# Editing an antibody Fv against Helicobacter pylori acyl carrier protein

The target was acyl carrier protein from Helicobacter pylori: MALFEDIQAVIAEQLNVDAAQVTPEAEFVKDLGADSLDVVELIMALEEKFGVEIPDEQAEKIVNVGDVVKYIEDNKLA

The starting Fv, numbered sequentially along its heavy (H:) and light (L:) chains: VH: QVQLQQSGPRLVRPSQTLSLTCAISGDSISTRGVAWSWIRQSPSRGLEWLGRTFLSLGGVNDYAVSVKSRITVNPDTSRNQFTLQLNSVTPEDTALYYCARQGSYRGVRALDYWGQGTLVTVSS VL: QSALTQPASVSGSPGQSITISCTGTSSDIGYSKHVSWYQQHPDKAPKVLLYDVSKRPSGVSSRFSGSKSGNTASLTISGLQAEDQADYHCSSEARSGALVFGGGTKLTVL

A model of the two together, with the target as the first chain:
């Protein structure tokens, strides 16, 4: 799962949390302590790192790490 | 160059609504990852962050706990500006009010561009 | 009860170095990398001097430096000059997502 581990590393660095806390079920706000601006900054960092676009409509649906992983998997393969 | 131009009345009576406007040039209010803040300054409280708006994620507003029951910050994309409305003012709301651009992509959260300031007096 | 504590005033002579402290808690200064310093001359808006503890925007003199240890951030001004006479404000993001300021420090250059 090299992609998951790469996404996990970006999330841990951006949110200043331990990588062990970054599980697929972890919610950015409730579990990882993100505020609204943190989420926007994280999404932009992920777009840059993985060469994907995450429009605001899709970003609004992102609640947990698994949501991000699935989105990037589905869009990076194109 | 980014410039923030403030406007609005300088005298407001107690119990009324304080309303200020901040017009943006050299940047867009819709710039992703950038928030637009209101700050005030008084001798007794120093600088005090009041709240911010940003349009990412369908539009989000954050407000300081001290004012959140009375404050609204509204973006206006068609005019590239944002407003402060503070309801039910008292003389303790007398202060120098600033708008500012907050943050940018890449984790910068500094208030890097400020308006010139508007001194608002709340008095009968 | 300001969120961050700064000395009310400091003074120094031209050519000297001075340091202004900014003390918070583990929920702001001790937590966040987003610590900033602002310089404010009389009748002017604040101007950012440092962001992310120690980074200088373009156009800010290298005489201004910053550091952080535990819950205390510090601004150091070396080679003090008359135009450095101003108010200095620290700020930090807080764990809650709020932006908090120190009470401000008036620097007098004697």
């Amino acid at each position: 799962m090299a992609l998951f581990e790469d996404i996990q590393a970006v999330i841990a660095e951006q949110l200043n949390v331990d990588a062990a806390q970054v599980t697929p079920e972890a919610e950015f706000v409730k579990d990882l302590g993100a505020d609204s601006l943190d989420v926007v900054e994280l999404i932009m960092a992920l777009e840059e790192k993985f060469g994907v676009e995450i429009p605001d409509e899709q970003a609004e649906k992102i609640v947990n790490v698994g949501d991000v992983v699935k989105y990037i998997e589905d869009n990076k393969l194109a | 160059q980014v410039q923030l131009q403030q406007s609005g009345p300088r005298l407001v009576r107690p119990s009324q609504t304080l309303s200020l406007t901040c017009a943006i040039s050299g940047d867009s209010i819709s710039t992703r990852g950038v928030a637009w803040s209101w700050i005030r300054q008084s001798p007794s409280r120093g600088l005090e962050w009041l709240g911010r708006t940003f349009l990412s994620l369908g539009g989000v507003n954050d407000y300081a706990v001290s004012v959140k029951s009375r404050i609204t910050v509204n973006p206006d994309t068609s005019r590239n500006q944002f407003t402060l409305q503070l309801n039910s003012v008292t003389p303790e709301d007398t202060a120098l009010y600033y708008c500012a651009r907050q943050g940018s992509y890449r984790g910068v959260r500094a208030l890097d561009y400020w308006g010139q300031g508007t001194l608002v007096t709340v008095s009968s | 009860q300001s969120a961050l504590t700064q000395p009310a005033s400091v003074s120094g002579s031209p050519g000297q170095s001075i340091t202004i402290s900014c003390t918070g808690t583990s929920s702001d200064i001790g937590y966040s990398k987003h610590v900033s310093w602002y310089q404010q001359h009389p009748d002017k808006a604040p101007k950012v001097l440092l962001y992310d503890v120690s980074k200088r925007p373009s156009g800010v003199s290298s005489r201004f430096s910053g550091s952080k240890s535990g819950n205390t951030a510090s601004l150091t001004i070396s080679g003090l000059q008359a135009e450095d006479q101003a108010d200095y404000h620290c700020s930090s993001e807080a764990r809650s997502g709020a932006l908090v300021f120190g009470g401000g420090t008036k620097l007098t250059v004697l």

All structures and binding effects described here were computed, not measured.

## Round 1: H:Y105V + H:G107H

Under H:Y105V + H:G107H, predicted binding was worse than for the starting design, which remained the incumbent. In CDR-H3, the tyrosine had rested against target M44 and A45 and hydrogen-bonded to E48. Valine contacted target E41 instead, while the histidine found no stable partner. Neither edit could be blamed individually.

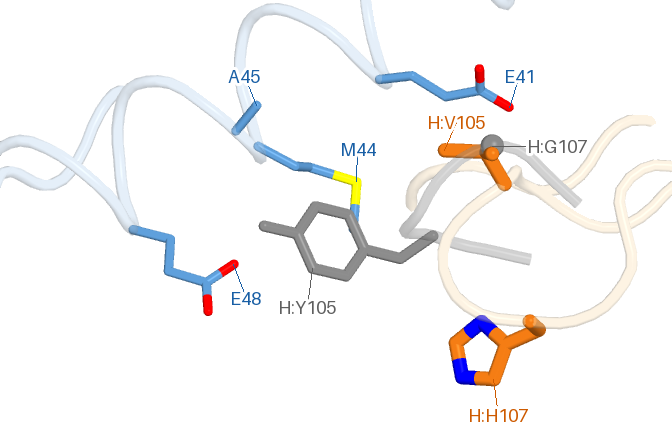
H:Y105V + H:G107H, with old side chains in gray, new ones in orange, and target E41, M44, A45 and E48 in blue. Dashes in these pictures mark polar contacts in a single prediction; a bond that most other predictions lack is treated as absent in the text.

## Round 2: H:V60Y + H:R109Y

This variant carried H:V60Y + H:R109Y, and the computed verdict was strongly destabilizing for binding. H:V60 had touched target S36, while H:R109 had formed salt bridges with target D35, D38 and E41. The variant could not be placed reliably on the target, so lost charge pairing and crowding by the larger residue at H:60 were only possible explanations.

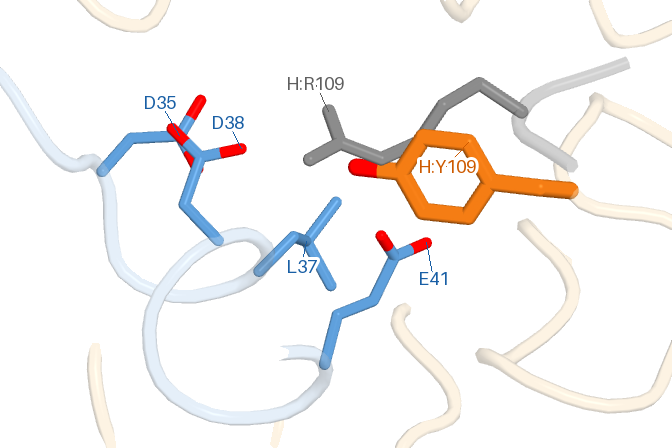
H:R109Y with target D35, L37, D38 and E41.

## Round 3: H:Y105G

The predicted binding verdict for H:Y105G was steady, and the incumbent stayed. Glycine gave up the ring's contacts with target M44, A45 and E48, while the H:G107 backbone gained a hydrogen bond to target E41. Either the tyrosine contributed little or the loop compensated for its removal.

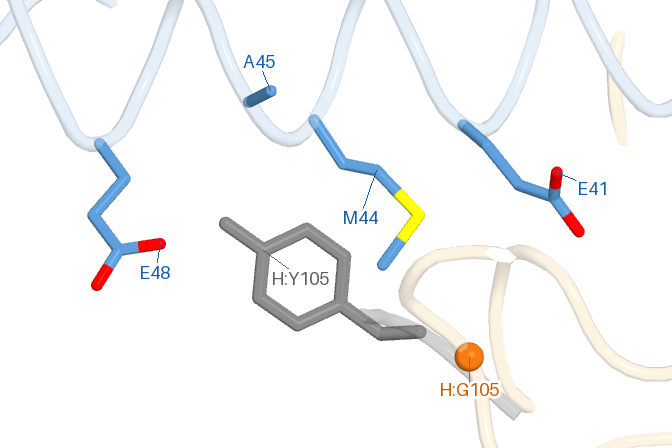
H:Y105G with target E41, M44, A45 and E48.

## Round 4: H:Y105I + H:G107H

With H:Y105I + H:G107H, modelled binding weakened. Like valine, isoleucine contacted target E41, and the histidine again lacked a partner. H:R109 also lost its salt bridge to target D35. Since removing the tyrosine alone had been tolerated, the likelier problems were a beta-branched residue at H:105, the replacement of flexible H:G107, or both.

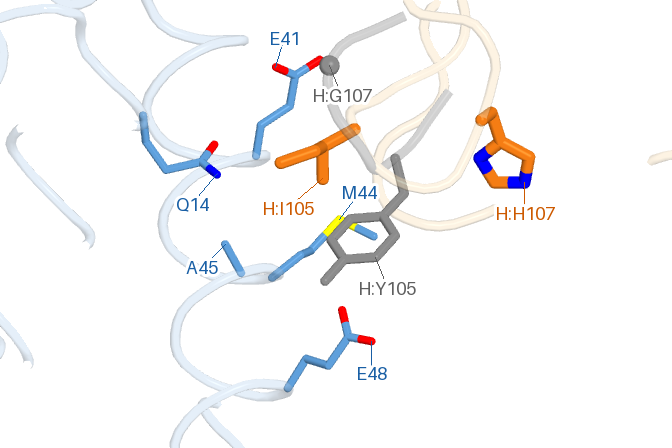
H:Y105I + H:G107H with target Q14, E41, M44, A45 and E48.

## Round 5: H:R32V + H:R109M

The binder was modified through H:R32V + H:R109M, and its predicted affinity fell sharply. In CDR-H1, H:R32 had paired with target E47 and D56 and hydrogen-bonded to the I54 backbone. No trustworthy arrangement emerged for the variant. Both edits removed positive charges facing acidic residues, a plausible cause of the drop, since hydrophobic side chains cannot replace salt bridges.

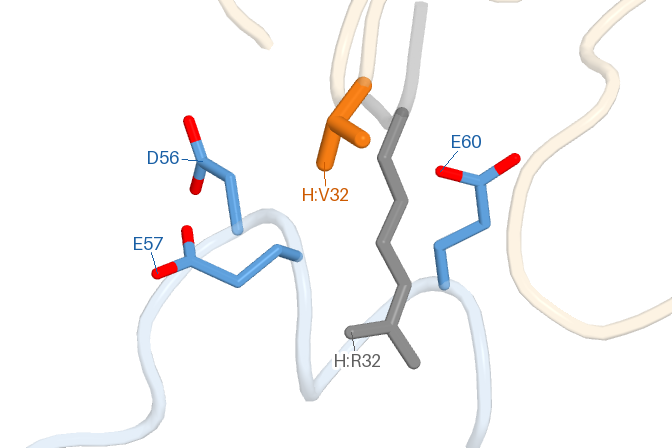
H:R32V, with the old binder laid onto the new pose, alongside target D56, E57 and E60.

## Round 6: L:D28N + L:E93K

The binder was altered by L:D28N + L:E93K, and its modelled grip tightened, making this the new incumbent. In CDR-L3, L:E93 had held a negative charge near target D35. Lysine instead formed salt bridges with D35 and D38, while H:R109 let go of target D35 and L37. Turning repulsion into attraction probably helped. L:28 made no lasting contact before or after, though removing its charge could also have suited this acidic surface.

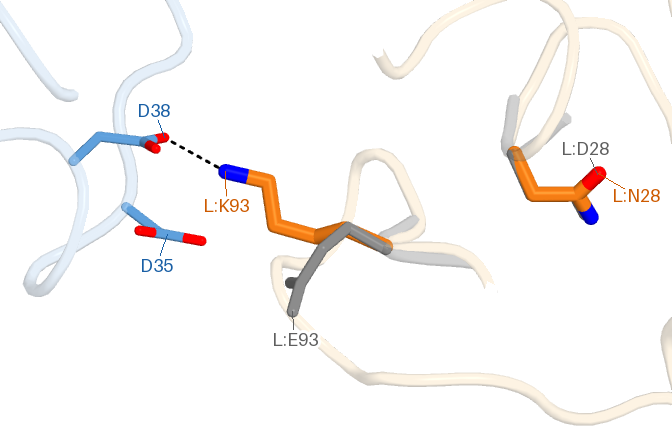
L:D28N + L:E93K with target D35 and D38.

## Round 7: H:Y105G

Under H:Y105G, now made on the new incumbent, predicted binding was essentially unaffected, and the edit was not kept. The tyrosine's packing against target E41, M44 and A45 largely vanished, as did its hydrogen bond to E48. Neighbouring H:S104 and H:R106 picked up target E41 and M44 respectively, again suggesting an adaptable loop.

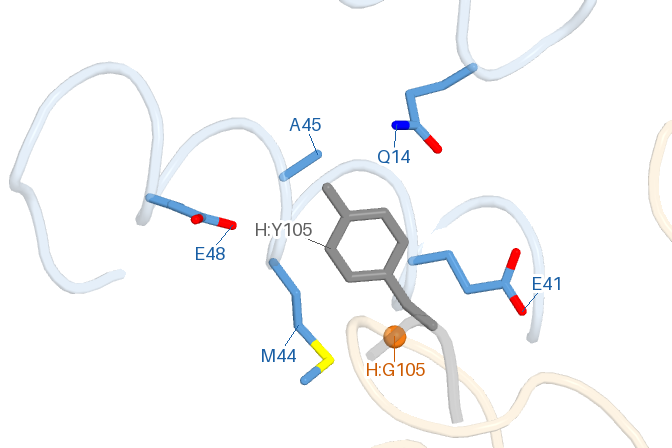
H:Y105G with target Q14, E41, M44, A45 and E48.

## Round 8: H:R52K + H:V60Q

The change was H:R52K + H:V60Q, both in CDR-H2, and the computed verdict was neutral for binding. Lysine lost the arginine's salt bridge to target D35 and only grazed L37, while glutamine added a hydrogen bond to target S36. These effects may have cancelled, or each may have been small. The incumbent stayed.

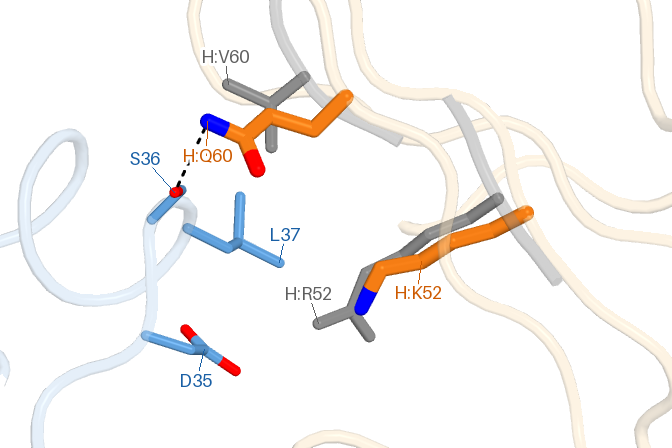
H:R52K + H:V60Q with target D35, S36 and L37.

## Round 9: L:S96G

For L:S96G, the verdict was improved predicted binding, and the edit was carried forward. This CDR-L3 serine had made no consistent target contact, and glycine merely brushed target D35, which lost its salt bridge to H:R52. The contacts did not explain the gain, although glycine might have eased the loop's backbone geometry.

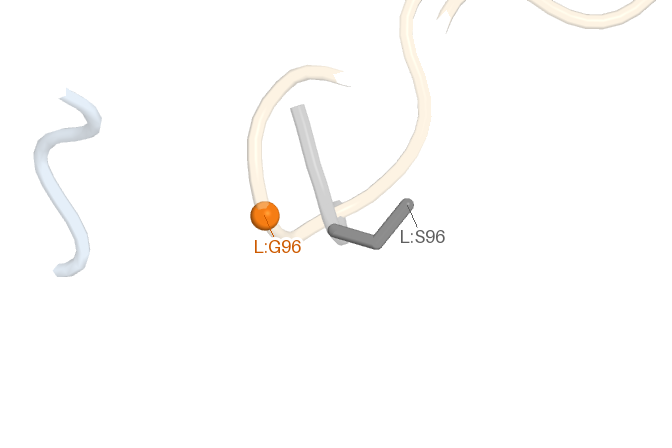
L:S96G, with no target residue close enough to be drawn.

## Round 10: H:R106P

With H:R106P, modelled binding held steady, and the incumbent was retained. The arginine had by then only a marginal contact with target E48, and proline had no regular partner. Even near an acidic residue, this positive charge seemed dispensable.

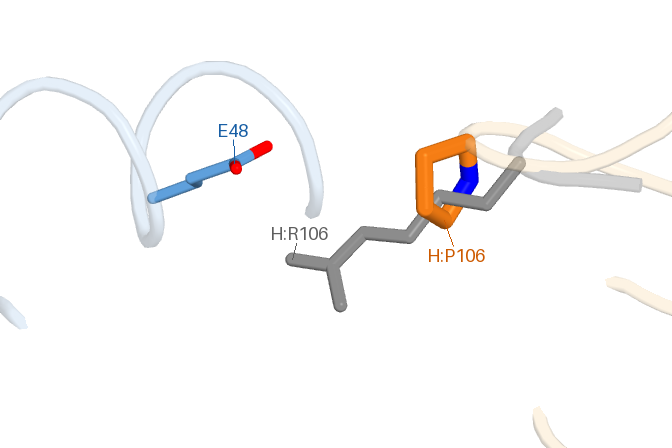
H:R106P with target E48.

## Round 11: L:Y31Q

The binder was modified through L:Y31Q, and its expected affinity fell. The CDR-L1 tyrosine had hydrogen-bonded to the backbone of target G33, whereas glutamine used its own backbone to bond with target N16. H:S56 also lost touch with target V40. The ring's reach or shape may have helped seat the light chain against these target loops.

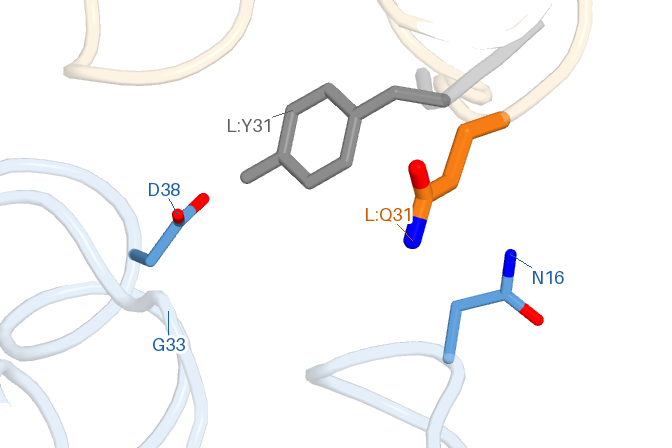
L:Y31Q with target N16, G33 and D38.

## Round 12: H:L57G + H:Q102R

The binder was altered by H:L57G + H:Q102R, and its predicted grip stayed about as it was, so neither edit was adopted. Glycine preserved the backbone hydrogen bond to target D56 but surrendered leucine's packing against V39, V40, A59 and E60. Arginine lay against target L37 and formed a salt bridge with E41. Elsewhere, H:R32 lost target I54 and D56. A gain in one loop could have masked losses in others.

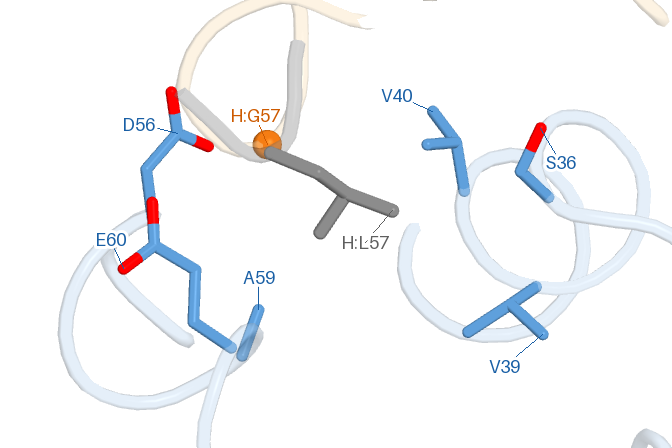
H:L57G with target S36, V39, V40, D56, A59 and E60.

## Round 13: H:V60S + H:Q102R

Under H:V60S + H:Q102R, predicted binding was slightly better, and both edits entered the incumbent. Serine replaced a nonpolar contact with a hydrogen bond to target S36. Arginine again reached target L37 and E41, this time with H:L57 intact, and H:R52 regained target D35 and L37. Better polar matching plausibly gave the small gain, but neither edit was tested alone.

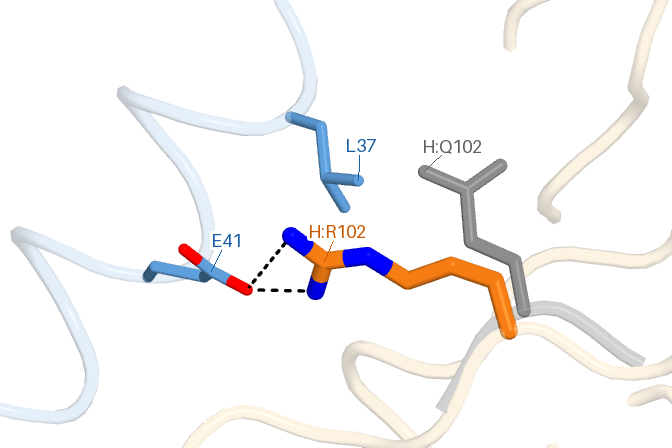
H:Q102R with target L37 and E41.

## Round 14: H:R109N + L:G96H

This variant carried H:R109N + L:G96H, and the computed verdict was destabilizing for binding. Asparagine reduced the salt bridge with target E41 to a hydrogen bond, and H:R102 lost its own bridge to E41. Histidine, like glycine, only skimmed target D35. Lost charge pairing was a likely cause, though replacing the favourable L:G96 could also have mattered.

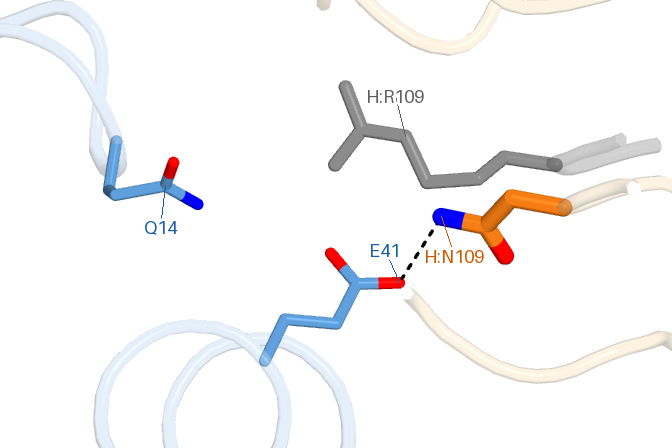
H:R109N with target Q14 and E41.

## Round 15: H:R102M + L:K33N

The predicted binding verdict for H:R102M + L:K33N was steady, leaving the incumbent in place. Methionine dropped the contacts with target L37 and E41, and asparagine dropped lysine's hydrogen bond to the target E13 backbone. H:Y105 and H:R106 gained packing against target Q14 and M44 respectively, perhaps compensating. Neither original side chain appeared essential.

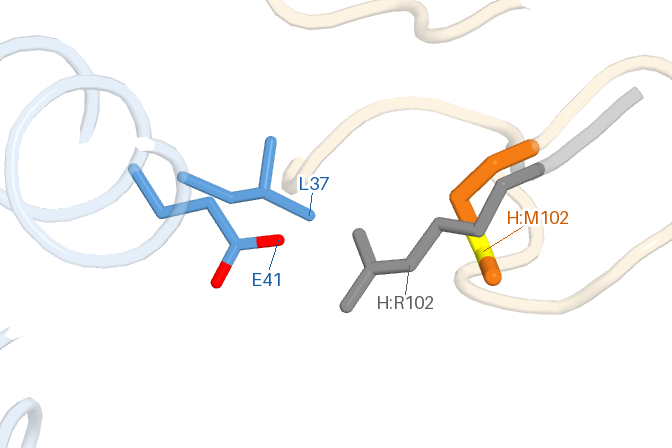
H:R102M with target L37 and E41.

## The design with L:D28N + L:E93K + L:S96G + H:V60S + H:Q102R

The best design overall was the incumbent from round 13: VH: QVQLQQSGPRLVRPSQTLSLTCAISGDSISTRGVAWSWIRQSPSRGLEWLGRTFLSLGGSNDYAVSVKSRITVNPDTSRNQFTLQLNSVTPEDTALYYCARRGSYRGVRALDYWGQGTLVTVSS VL: QSALTQPASVSGSPGQSITISCTGTSSNIGYSKHVSWYQQHPDKAPKVLLYDVSKRPSGVSSRFSGSKSGNTASLTISGLQAEDQADYHCSSKARGGALVFGGGTKLTVL

Its predicted binding was far better than that of the starting design, and its interface was modelled with moderate confidence.

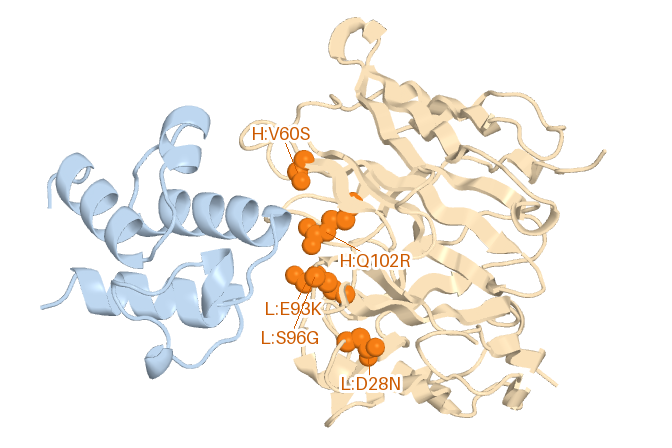
The whole final complex, with the target pale blue, the binder pale orange, and side chains that differ from the start as orange spheres.

The predictions favoured positive side chains that reached the target's acidic residues: L:K93 at D35 and D38, H:R109 at E41, and H:R32 at E47 and D56. The evidence for each came from paired edits. They also favoured glycine at L:96 and tyrosine at L:31, each supported by a single edit. A small polar residue at H:60 together with arginine at H:102 added a little. H:F54 and H:L57 covered the hydrophobic patch around target L37 and V40, though their individual worth was not established.

H:Y105 and H:R106 each tolerated a drastic replacement, so a visible contact was not necessarily a needed one. The predictions argued against placing an acid near target D35, against combinations that removed H:R109, and against pairing a beta-branched residue at H:105 with histidine at H:107.